# Fitting an antibody to an AsnC/Lrp ligand-binding domain

How can an antibody grip a surface where long, charged side chains lie among small nonpolar ones? Burying a charge costs energy unless a partner compensates, while nonpolar patches call for a close match in shape. Both demands meet on a helix and neighbouring strand of our target, an AsnC/Lrp transcription regulator ligand-binding domain-containing protein from unclassified Nitrososphaerota.

Target sequence: MPTAFVLIKCEEGEEPRIMRKLAGTDWVREVKPTVGHYDLLTKVASPSVEQLNEVIEEIHGHDKVRSTQVLLKMNEITEAA

Starting antibody Fv: VH: EVQLVESGGGLVQPGGSLRLSCAASGFTDSPYLSHWVRQAPGKGLEWLGEILPQYGTTDYADSVKGRFTISADTSKNTAYLQMNSLRAEDTAVYYCARLVFGSGGSSRFYWGQGTLVTVSS VL: DIQMTQSPSSLSASVGDRVTITCRASQDISKYLAWYQQKPGKAPKLLIYSASHLASGVPSRFSGSGSGTDFTLTISSLQPEDFATYYCQQVWDDPLTFGQGTKVEIK

Computed backbone of the complex, before any changes:
């Protein structure tokens, strides 16, 4: 199953609201606070690479999300099958 | 088995202060938001505020902003509600709750049994 | 603030009836809605989360539907233990507001 880990930088003070919205976003499997430059880490896993890319774009487009960084993407194995 | 237990309620005079505790047990290591909700006798539910314990980020309902403070001690798995400048209209049962961000895309709200705060002269 | 309006405020029903309670949000809240049951002297009990997901241990006669602004809680065949007050709550944005409640009484 195509999987990605996405780091998220939020506007200050907006982390609880963004966590709630991410948890309700399709294919988002986990949302948790992190330490360092980024505020949240999310795991995304979808039936297809196309859906994976769509949900990554949706996360990036959430209001009060300042930036995202895709940490890891595991989709090449699914395409070979 | 998950459990939230509120404590610290009681009788207090107007203008007084009281601190409520919410002890949690049986929860997994999943991320969560702690919340406080109250219910005046014979009335509906009113959300008071929340905390993201890892950052200490809080938000409050306008009715209590400036008078109430939410905090958490993650080492004790306990959340607190500090109530200052209490008024008669703050008389209510106070509940703590957790919104848990579980693996597999589910989120759940868990509630304690409540603690009664009575503000009366 | 997102206002949550429940309908009806109260209703009378008999055991075996189908009961429908609605909840309307003042703005789009997607599926970020919970339903609670509360009996006198007890804490609220979660019935439905994410608009349609049945909480653990909740009988299958309870169901939730809706998305956006209009949501429905349905009890397919009312039982004696279902006489209670029901609340919706939006969990989209702070403050996480509740509906005013719907009291379900025995006819």
């Amino acid at each position: 199953m195509p999987t990605a880990f996405v780091l998220i930088k939020c506007e200050e003070g907006e982390e609880p609201r963004i966590m709630r919205k991410l948890a309700g976003t399709d294919w988002v499997r986990e949302v948790k606070p992190t330490v360092g430059h980024y505020d949240l880490l999310t795991k995304v896993a979808s039936p297809s690479v196309e859906q994976l890319n769509e949900v990554i774009e949706e996360i990036h487009g959430h209001d009060k999300v300042r930036s995202t960084q895709v940490l890891l993407k595991m989709n090449e194995i699914t395409e070979a099958a | 088995e998950v459990q939230l237990v509120e404590s610290g309620g009681g009788l207090v005079q107007p203008g007084g202060s009281l601190r409520l505790s919410c002890a949690a047990s049986g929860f997994t290591d999943s991320p969560y938001l702690s919340h406080w909700v109250r219910q005046a006798p014979g009335k509906g539910l009113e959300w008071l505020g929340e905390i993201l314990p890892q950052y200490g980020t809080t938000d409050y309902a306008d009715s209590v902003k400036g008078r109430f403070t939410i905090s958490a001690d993650t080492s004790k798995n306990t959340a607190y509600l500090q109530m200052n400048s209490l008024r008669a209209e703050d008389t209510a049962v106070y509940y703590c709750a957790r919104l848990v961000f579980g693996s597999g895309g589910s989120s759940r709200f868990y509630w304690g049994q409540g603690t009664l705060v009575t503000v009366s002269s | 603030d997102i206002q949550m309006t429940q309908s009806p405020s109260s209703l009378s029903a008999s055991v075996g009836d189908r009961v429908t309670i609605t909840c309307r949000a003042s703005q789009d809240i997607s599926k970020y809605l919970a339903w609670y049951q509360q009996k006198p002297g007890k804490a609220p009990k979660l019935l439905i989360y994410s608009a349609s997901h049945l909480a653990s241990g909740v009988p299958s006669r309870f169901s939730g539907s809706g998305s956006g602004t209009d949501f429905t809680l349905t009890i397919s065949s009312l039982q004696p233990e279902d006489f209670a007050t029901y609340y919706c709550q939006q969990v989209w944005d702070d403050p996480l507001t509740f509906g005013q409640g719907t009291k379900v009484e025995i006819k």

All structures and binding changes here come from a computational model, not from experiment. H: and L: mark the antibody's heavy and light chains, unprefixed residues belong to the target, and numbering runs sequentially along each chain. Each step mutates the parent sequence, meaning the best design so far.

## Step 1: L:Y32E

Problem: L:Y32, in CDR-L1, rests against K21 and hydrogen-bonds to its backbone. What happens with glutamate here?

Solution: Predicted affinity rises, and L:Y32E enters the parent sequence. The glutamate only grazes R20, A23 and G24. Its charge might suit this basic helix, but no salt bridge forms, and the contacts leave the gain unexplained.

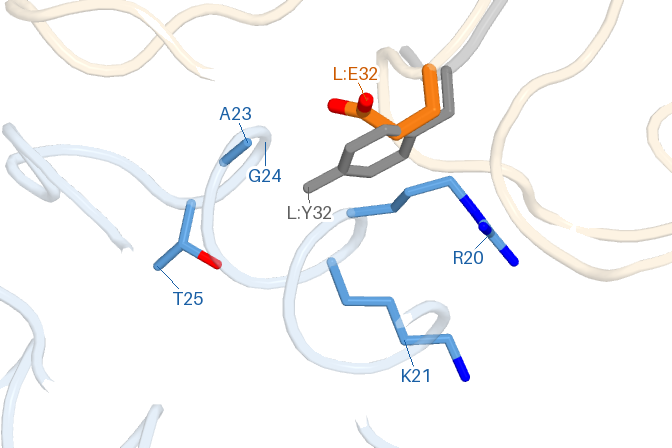
L:Y32E near R20, K21, A23 and G24, with the old side chain gray, the new one orange and target residues blue. Here and below, any dashes link polar atoms that lie close in one sampled model; only those that persist from model to model count as bonds in the text.

## Step 2: L:E32R

Problem: L:E32 skims R20, A23 and G24. What does reversing its charge do?

Solution: The mutation is predicted to be neutral, so glutamate stays. Arginine leans on G24, while H:L52 loses contact with P16. Negative charge seems unnecessary here.

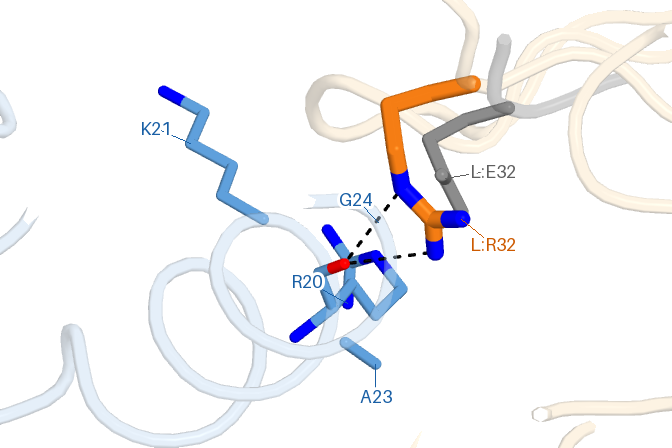
L:E32R beside R20, K21, A23 and G24.

## Step 3: H:F101M

Problem: H:F101, in CDR-H3, lies against M19, R20, A23 and V31. How does flexible methionine compare?

Solution: Predicted affinity falls sharply. Methionine retains only M19 and A23. L:S50 gains a hydrogen bond to the G24 backbone, but H:G105 loses its backbone bond to R29. A flat ring probably covers this patch better than a slender chain.

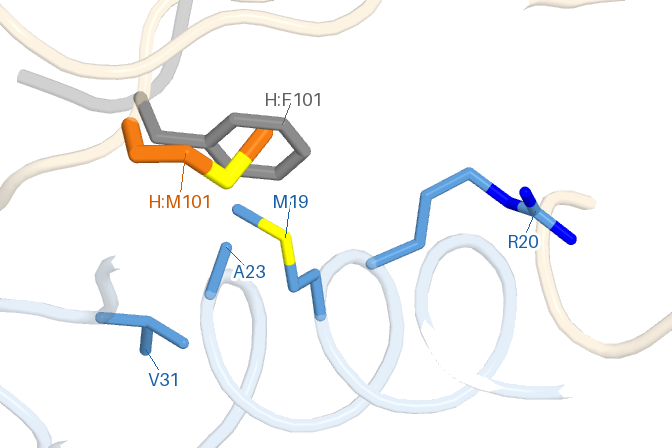
H:F101M among M19, R20, A23 and V31.

## Step 4: H:Y55W

Problem: H:Y55, in CDR-H2, touches E15 and P33 and hydrogen-bonds to the backbones of T34 and D39. What does tryptophan make of this site?

Solution: It is predicted to diminish binding. Tryptophan meets P33 and T34 but loses E15 and the hydrogen bonds, presumably because it cannot reproduce the placement of tyrosine's hydroxyl.

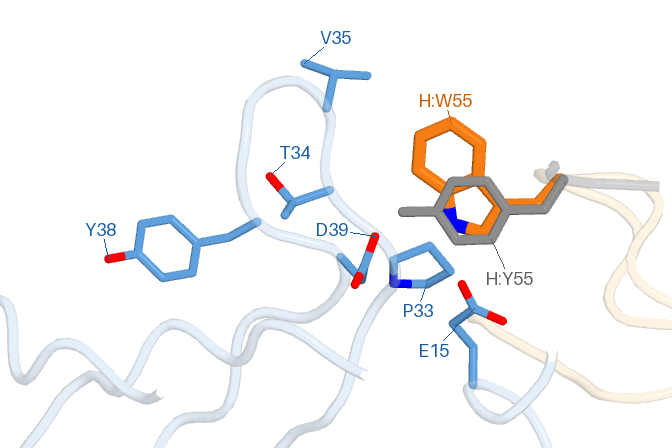
H:Y55W near E15, P33, T34 and D39.

## Step 5: H:L99E

Problem: H:L99, in CDR-H3, lies against R20, which already pairs with H:E50 and L:D94. What follows if the leucine becomes another acid?

Solution: The mutation is predicted to stabilize the complex and is carried forward. Glutamate keeps the contact and adds a salt bridge to R20. Better compensation of the arginine's charge apparently outweighs the loss of the backbone bond between H:G105 and R29.

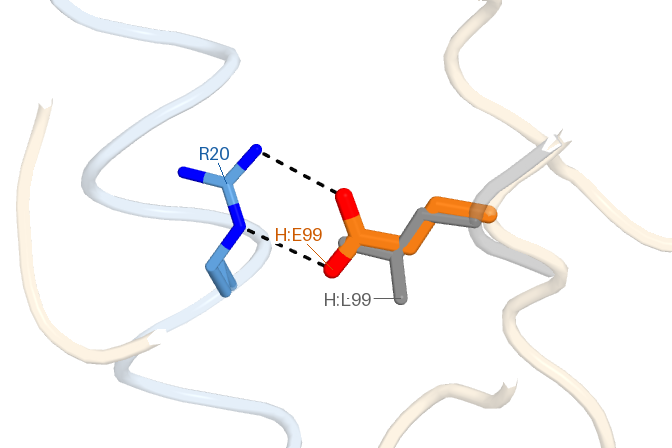
H:L99E beside R20.

## Step 6: L:E32Y

Problem: L:E32 now just brushes G24. How does the original tyrosine fare in this parent sequence?

Solution: Predicted affinity is essentially unchanged, and glutamate remains. Tyrosine regains its hydrogen bond to the K21 backbone and touches K21 and G24, while H:D59 and L:D94 lose salt bridges to R17. These changes may cancel, and the advantage in step 1 seems to depend on context.

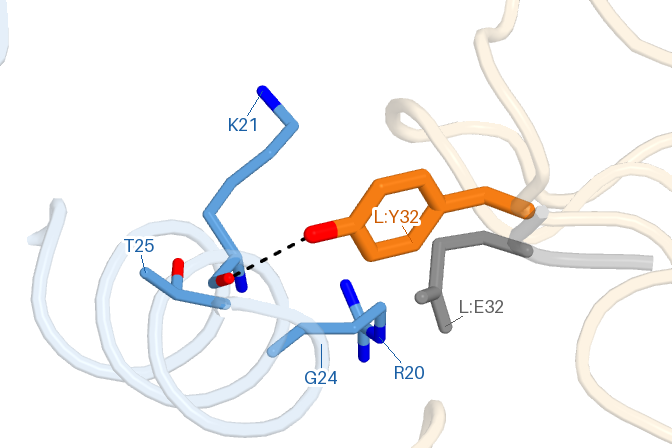
L:E32Y near R20, K21 and G24.

## Step 7: H:L52F + H:T57K + H:S106H

Problem: In CDR-H2, H:L52 contacts P16, M19 and P33, and H:T57 covers G13 and P16. H:S106, in CDR-H3, grazes A23 and G24. What happens when all three grow?

Solution: The design is much less likely to bind, by the model. Phenylalanine adds E15, but lysine scarcely reaches G13 and histidine only skims A23. H:D59 and L:D94 also lose their hold on R17. The extra bulk may disturb the fit, though no single mutation can be blamed.

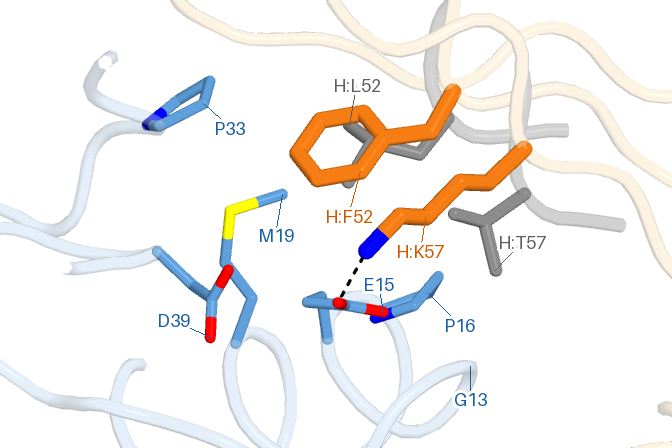
H:L52F and H:T57K near G13, E15, P16, M19 and P33.

## Step 8: H:L33Y

Problem: H:L33, in CDR-H1, sits against P16 and M19. How does an aromatic ring behave there?

Solution: It is predicted to be strongly deleterious. The antibody adopts a different pose, with tyrosine touching R20 and hydrogen-bonding to its backbone. The original arrangement probably lacks room for the ring.

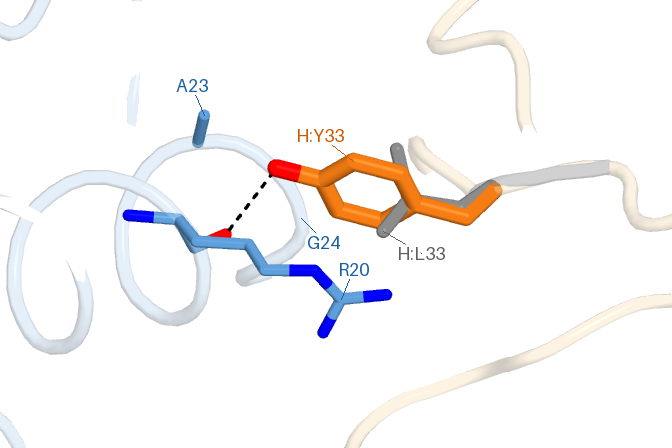
H:L33Y near R20, A23 and G24, with the old binder laid onto the new pose.

## Step 9: H:Y55W + H:D59N + L:D94P

Problem: H:Y55 contacts E15, P33 and D39 and bonds to the T34 and D39 backbones. H:D59 forms a salt bridge with R17, while L:D94, in CDR-L3, pairs with R17 and R20. What is their joint replacement worth?

Solution: The combination is predicted to destabilize the complex. Tryptophan touches only D39. Asparagine and proline barely reach the target and give up the salt bridges, although L:D93 moves against R17. H:Y55W was already unfavorable alone, so the cost of removing the acids is uncertain.

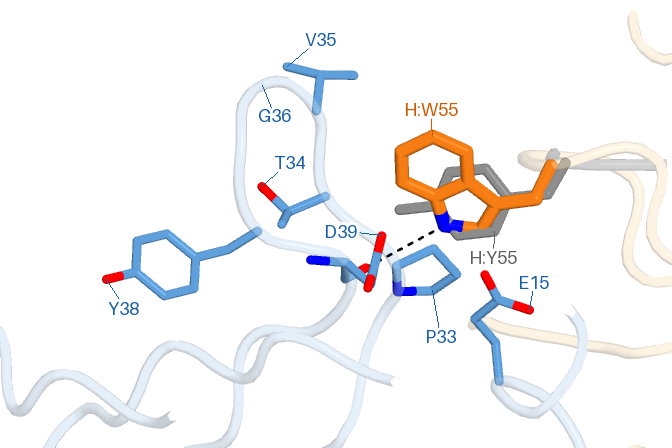
H:Y55W near E15, P33, T34 and D39.

## Step 10: H:D59E

Problem: H:D59 pairs with R17. What difference does a longer acid make?

Solution: Predicted affinity holds level, so aspartate stays. Glutamate makes the same salt bridge, suggesting that flexible R17 accommodates either length.

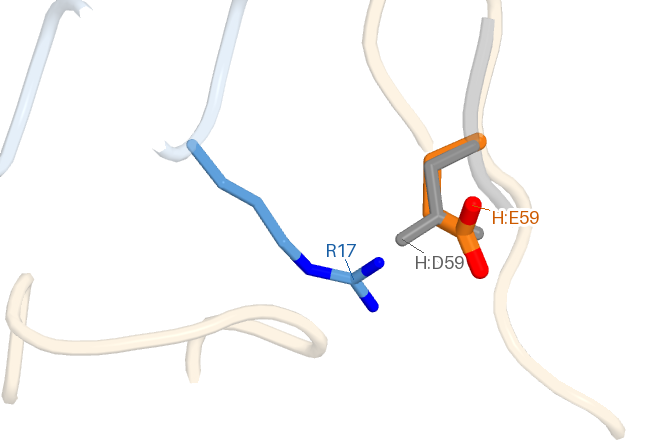
H:D59E beside R17.

## Step 11: H:T57N

Problem: H:T57 rests on G13 and P16. How does the more polar asparagine compare?

Solution: By the model, this variant is less likely to bind. Asparagine keeps P16 and hydrogen-bonds to E15, but leaves G13. A compact, branched side chain may offer more here than a polar bond that competes with water.

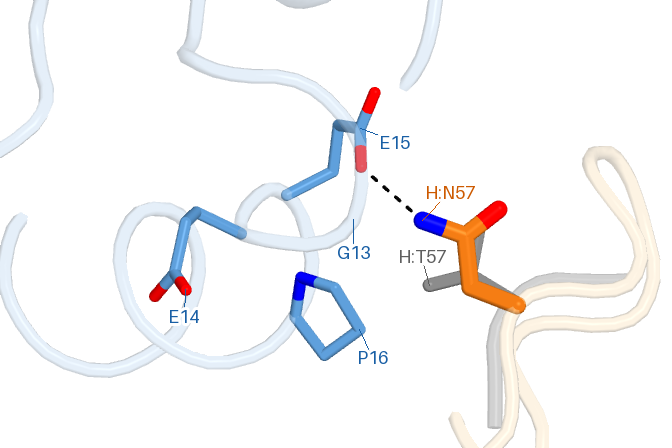
H:T57N near G13, E15 and P16.

## Step 12: H:F101Y

Problem: H:F101 contacts M19, R20 and A23. What does adding a hydroxyl do?

Solution: Predicted affinity drops steeply. Tyrosine touches the same residues, so the contacts do not explain the loss. Perhaps the hydroxyl is crowded, or buried without a partner. Together with step 3, this suggests a need for both ring shape and nonpolar character.

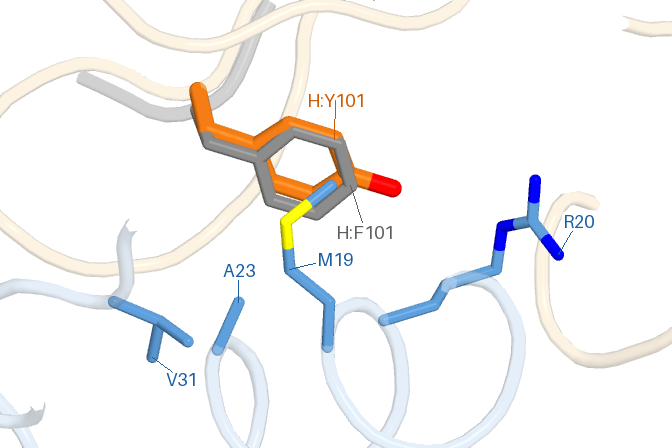
H:F101Y among M19, R20, A23 and V31.

## Step 13: H:L33I + H:Q54E + H:T57V

Problem: H:L33 touches P16 and M19, H:Q54 rests on P33 and bonds to the T34 backbone, and H:T57 covers G13 and P16. What comes of substitutions that roughly preserve size?

Solution: Together they are predicted to boost binding, and all three join the parent sequence. Isoleucine keeps P16, while H:P31 picks up M19. Glutamate stays on P33 without the hydrogen bond, and valine retains G13 and P16. A snugger nonpolar fit around P16 is plausible, but the credit cannot be divided.

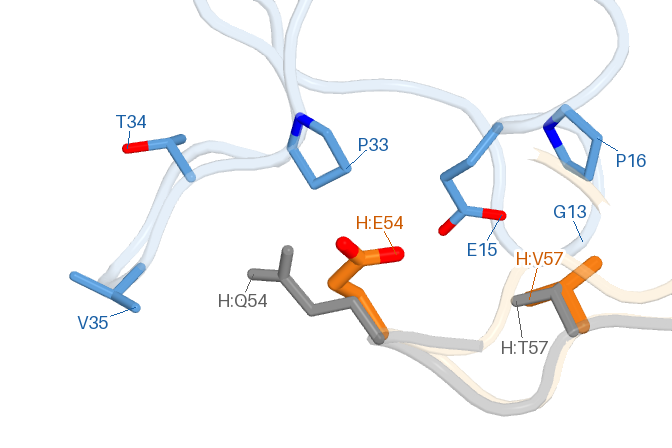
H:T57V and H:Q54E near G13, P16, P33 and T34.

## Step 14: H:S103I

Problem: H:S103, in CDR-H3, lightly touches R29 and E30. What does a hydrophobic side chain do here?

Solution: The change is predicted to be neutral and is not kept. Isoleucine finds no lasting contact, H:P31 leaves M19, and H:G104 loses its backbone bond to R29. This part of the loop seems to contribute little.

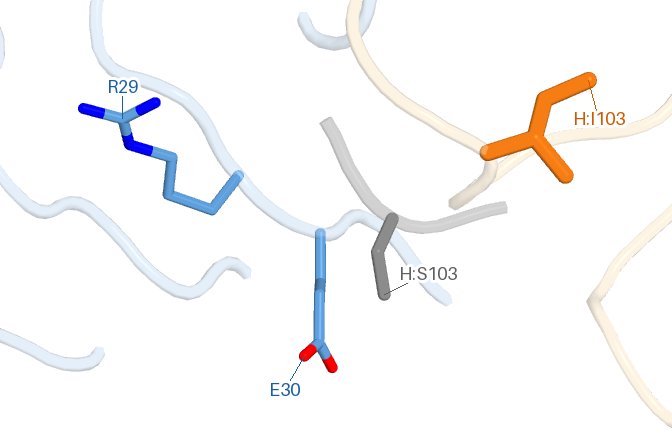
H:S103I near R29 and E30.

## Step 15: H:P31W + H:S106M + L:V91Q

Problem: H:P31, in CDR-H1, contacts M19, K32 and P33. H:S106 shares a backbone hydrogen bond with A23, and L:V91, in CDR-L3, grazes R20. How do larger residues fare?

Solution: The set is predicted to diminish binding greatly. Tryptophan adds V31, methionine loses the A23 bond, and glutamine still only grazes R20. H:G105 regains its bond to R29, but H:L52 leaves E15 and L:K31 loses its bond to the G24 backbone. The loops may be displaced, though the responsible mutation is unknown.

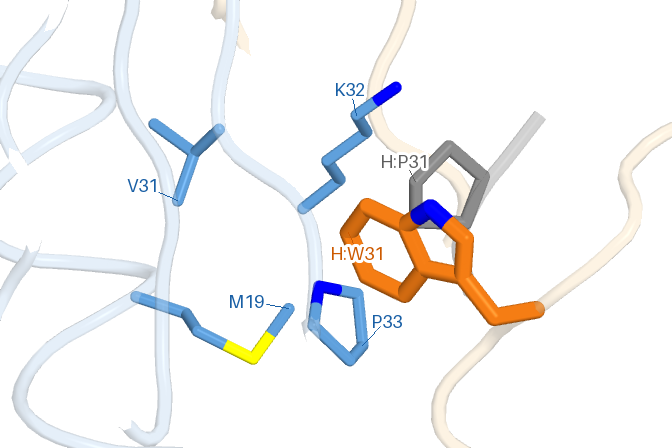
H:P31W near M19, V31, K32 and P33.

## The resulting design

The best design comes from step 13 and carries H:L33I + H:Q54E + H:T57V + H:L99E + L:Y32E. Its predicted binding is far better than the starting antibody's, and its interface is modelled with confidence.

Final sequence: VH: EVQLVESGGGLVQPGGSLRLSCAASGFTDSPYISHWVRQAPGKGLEWLGEILPEYGVTDYADSVKGRFTISADTSKNTAYLQMNSLRAEDTAVYYCAREVFGSGGSSRFYWGQGTLVTVSS VL: DIQMTQSPSSLSASVGDRVTITCRASQDISKELAWYQQKPGKAPKLLIYSASHLASGVPSRFSGSGSGTDFTLTISSLQPEDFATYYCQQVWDDPLTFGQGTKVEIK

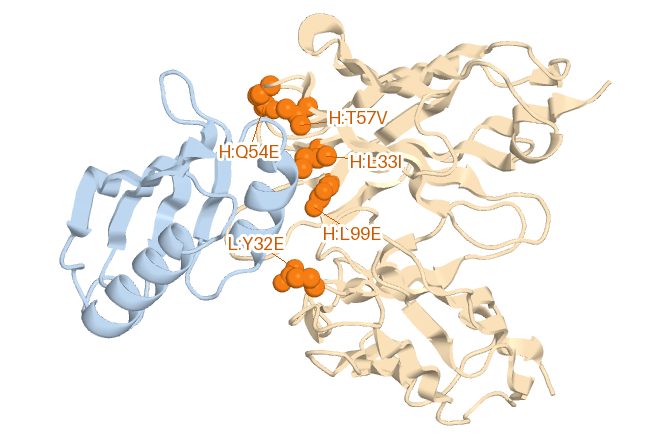
The final complex, with the target pale blue, the binder pale orange and side chains that differ from the start as orange spheres.

## What this target wants

The predictions favor acids around the helix's arginines. H:E50, H:E99 and L:D94 meet R20, with H:E99 the best-supported choice. L:D93, L:D94 and either acid at H:59 meet R17.

They also favor closely fitted nonpolar residues: phenylalanine at H:101 against M19, R20 and A23, and modest aliphatic side chains at H:33, H:52 and H:57 around P16. Tyrosine at H:55 combines packing on P33 with hydrogen bonds to the T34 and D39 backbones. L:32 and H:103 appear more forgiving.

By the model, avoid methionine or tyrosine at H:101, tryptophan at H:55, tyrosine at H:33 and asparagine at H:57, and be wary of enlarging several interface residues at once. An added hydrogen bond or contact does not by itself raise predicted affinity when the surrounding fit suffers.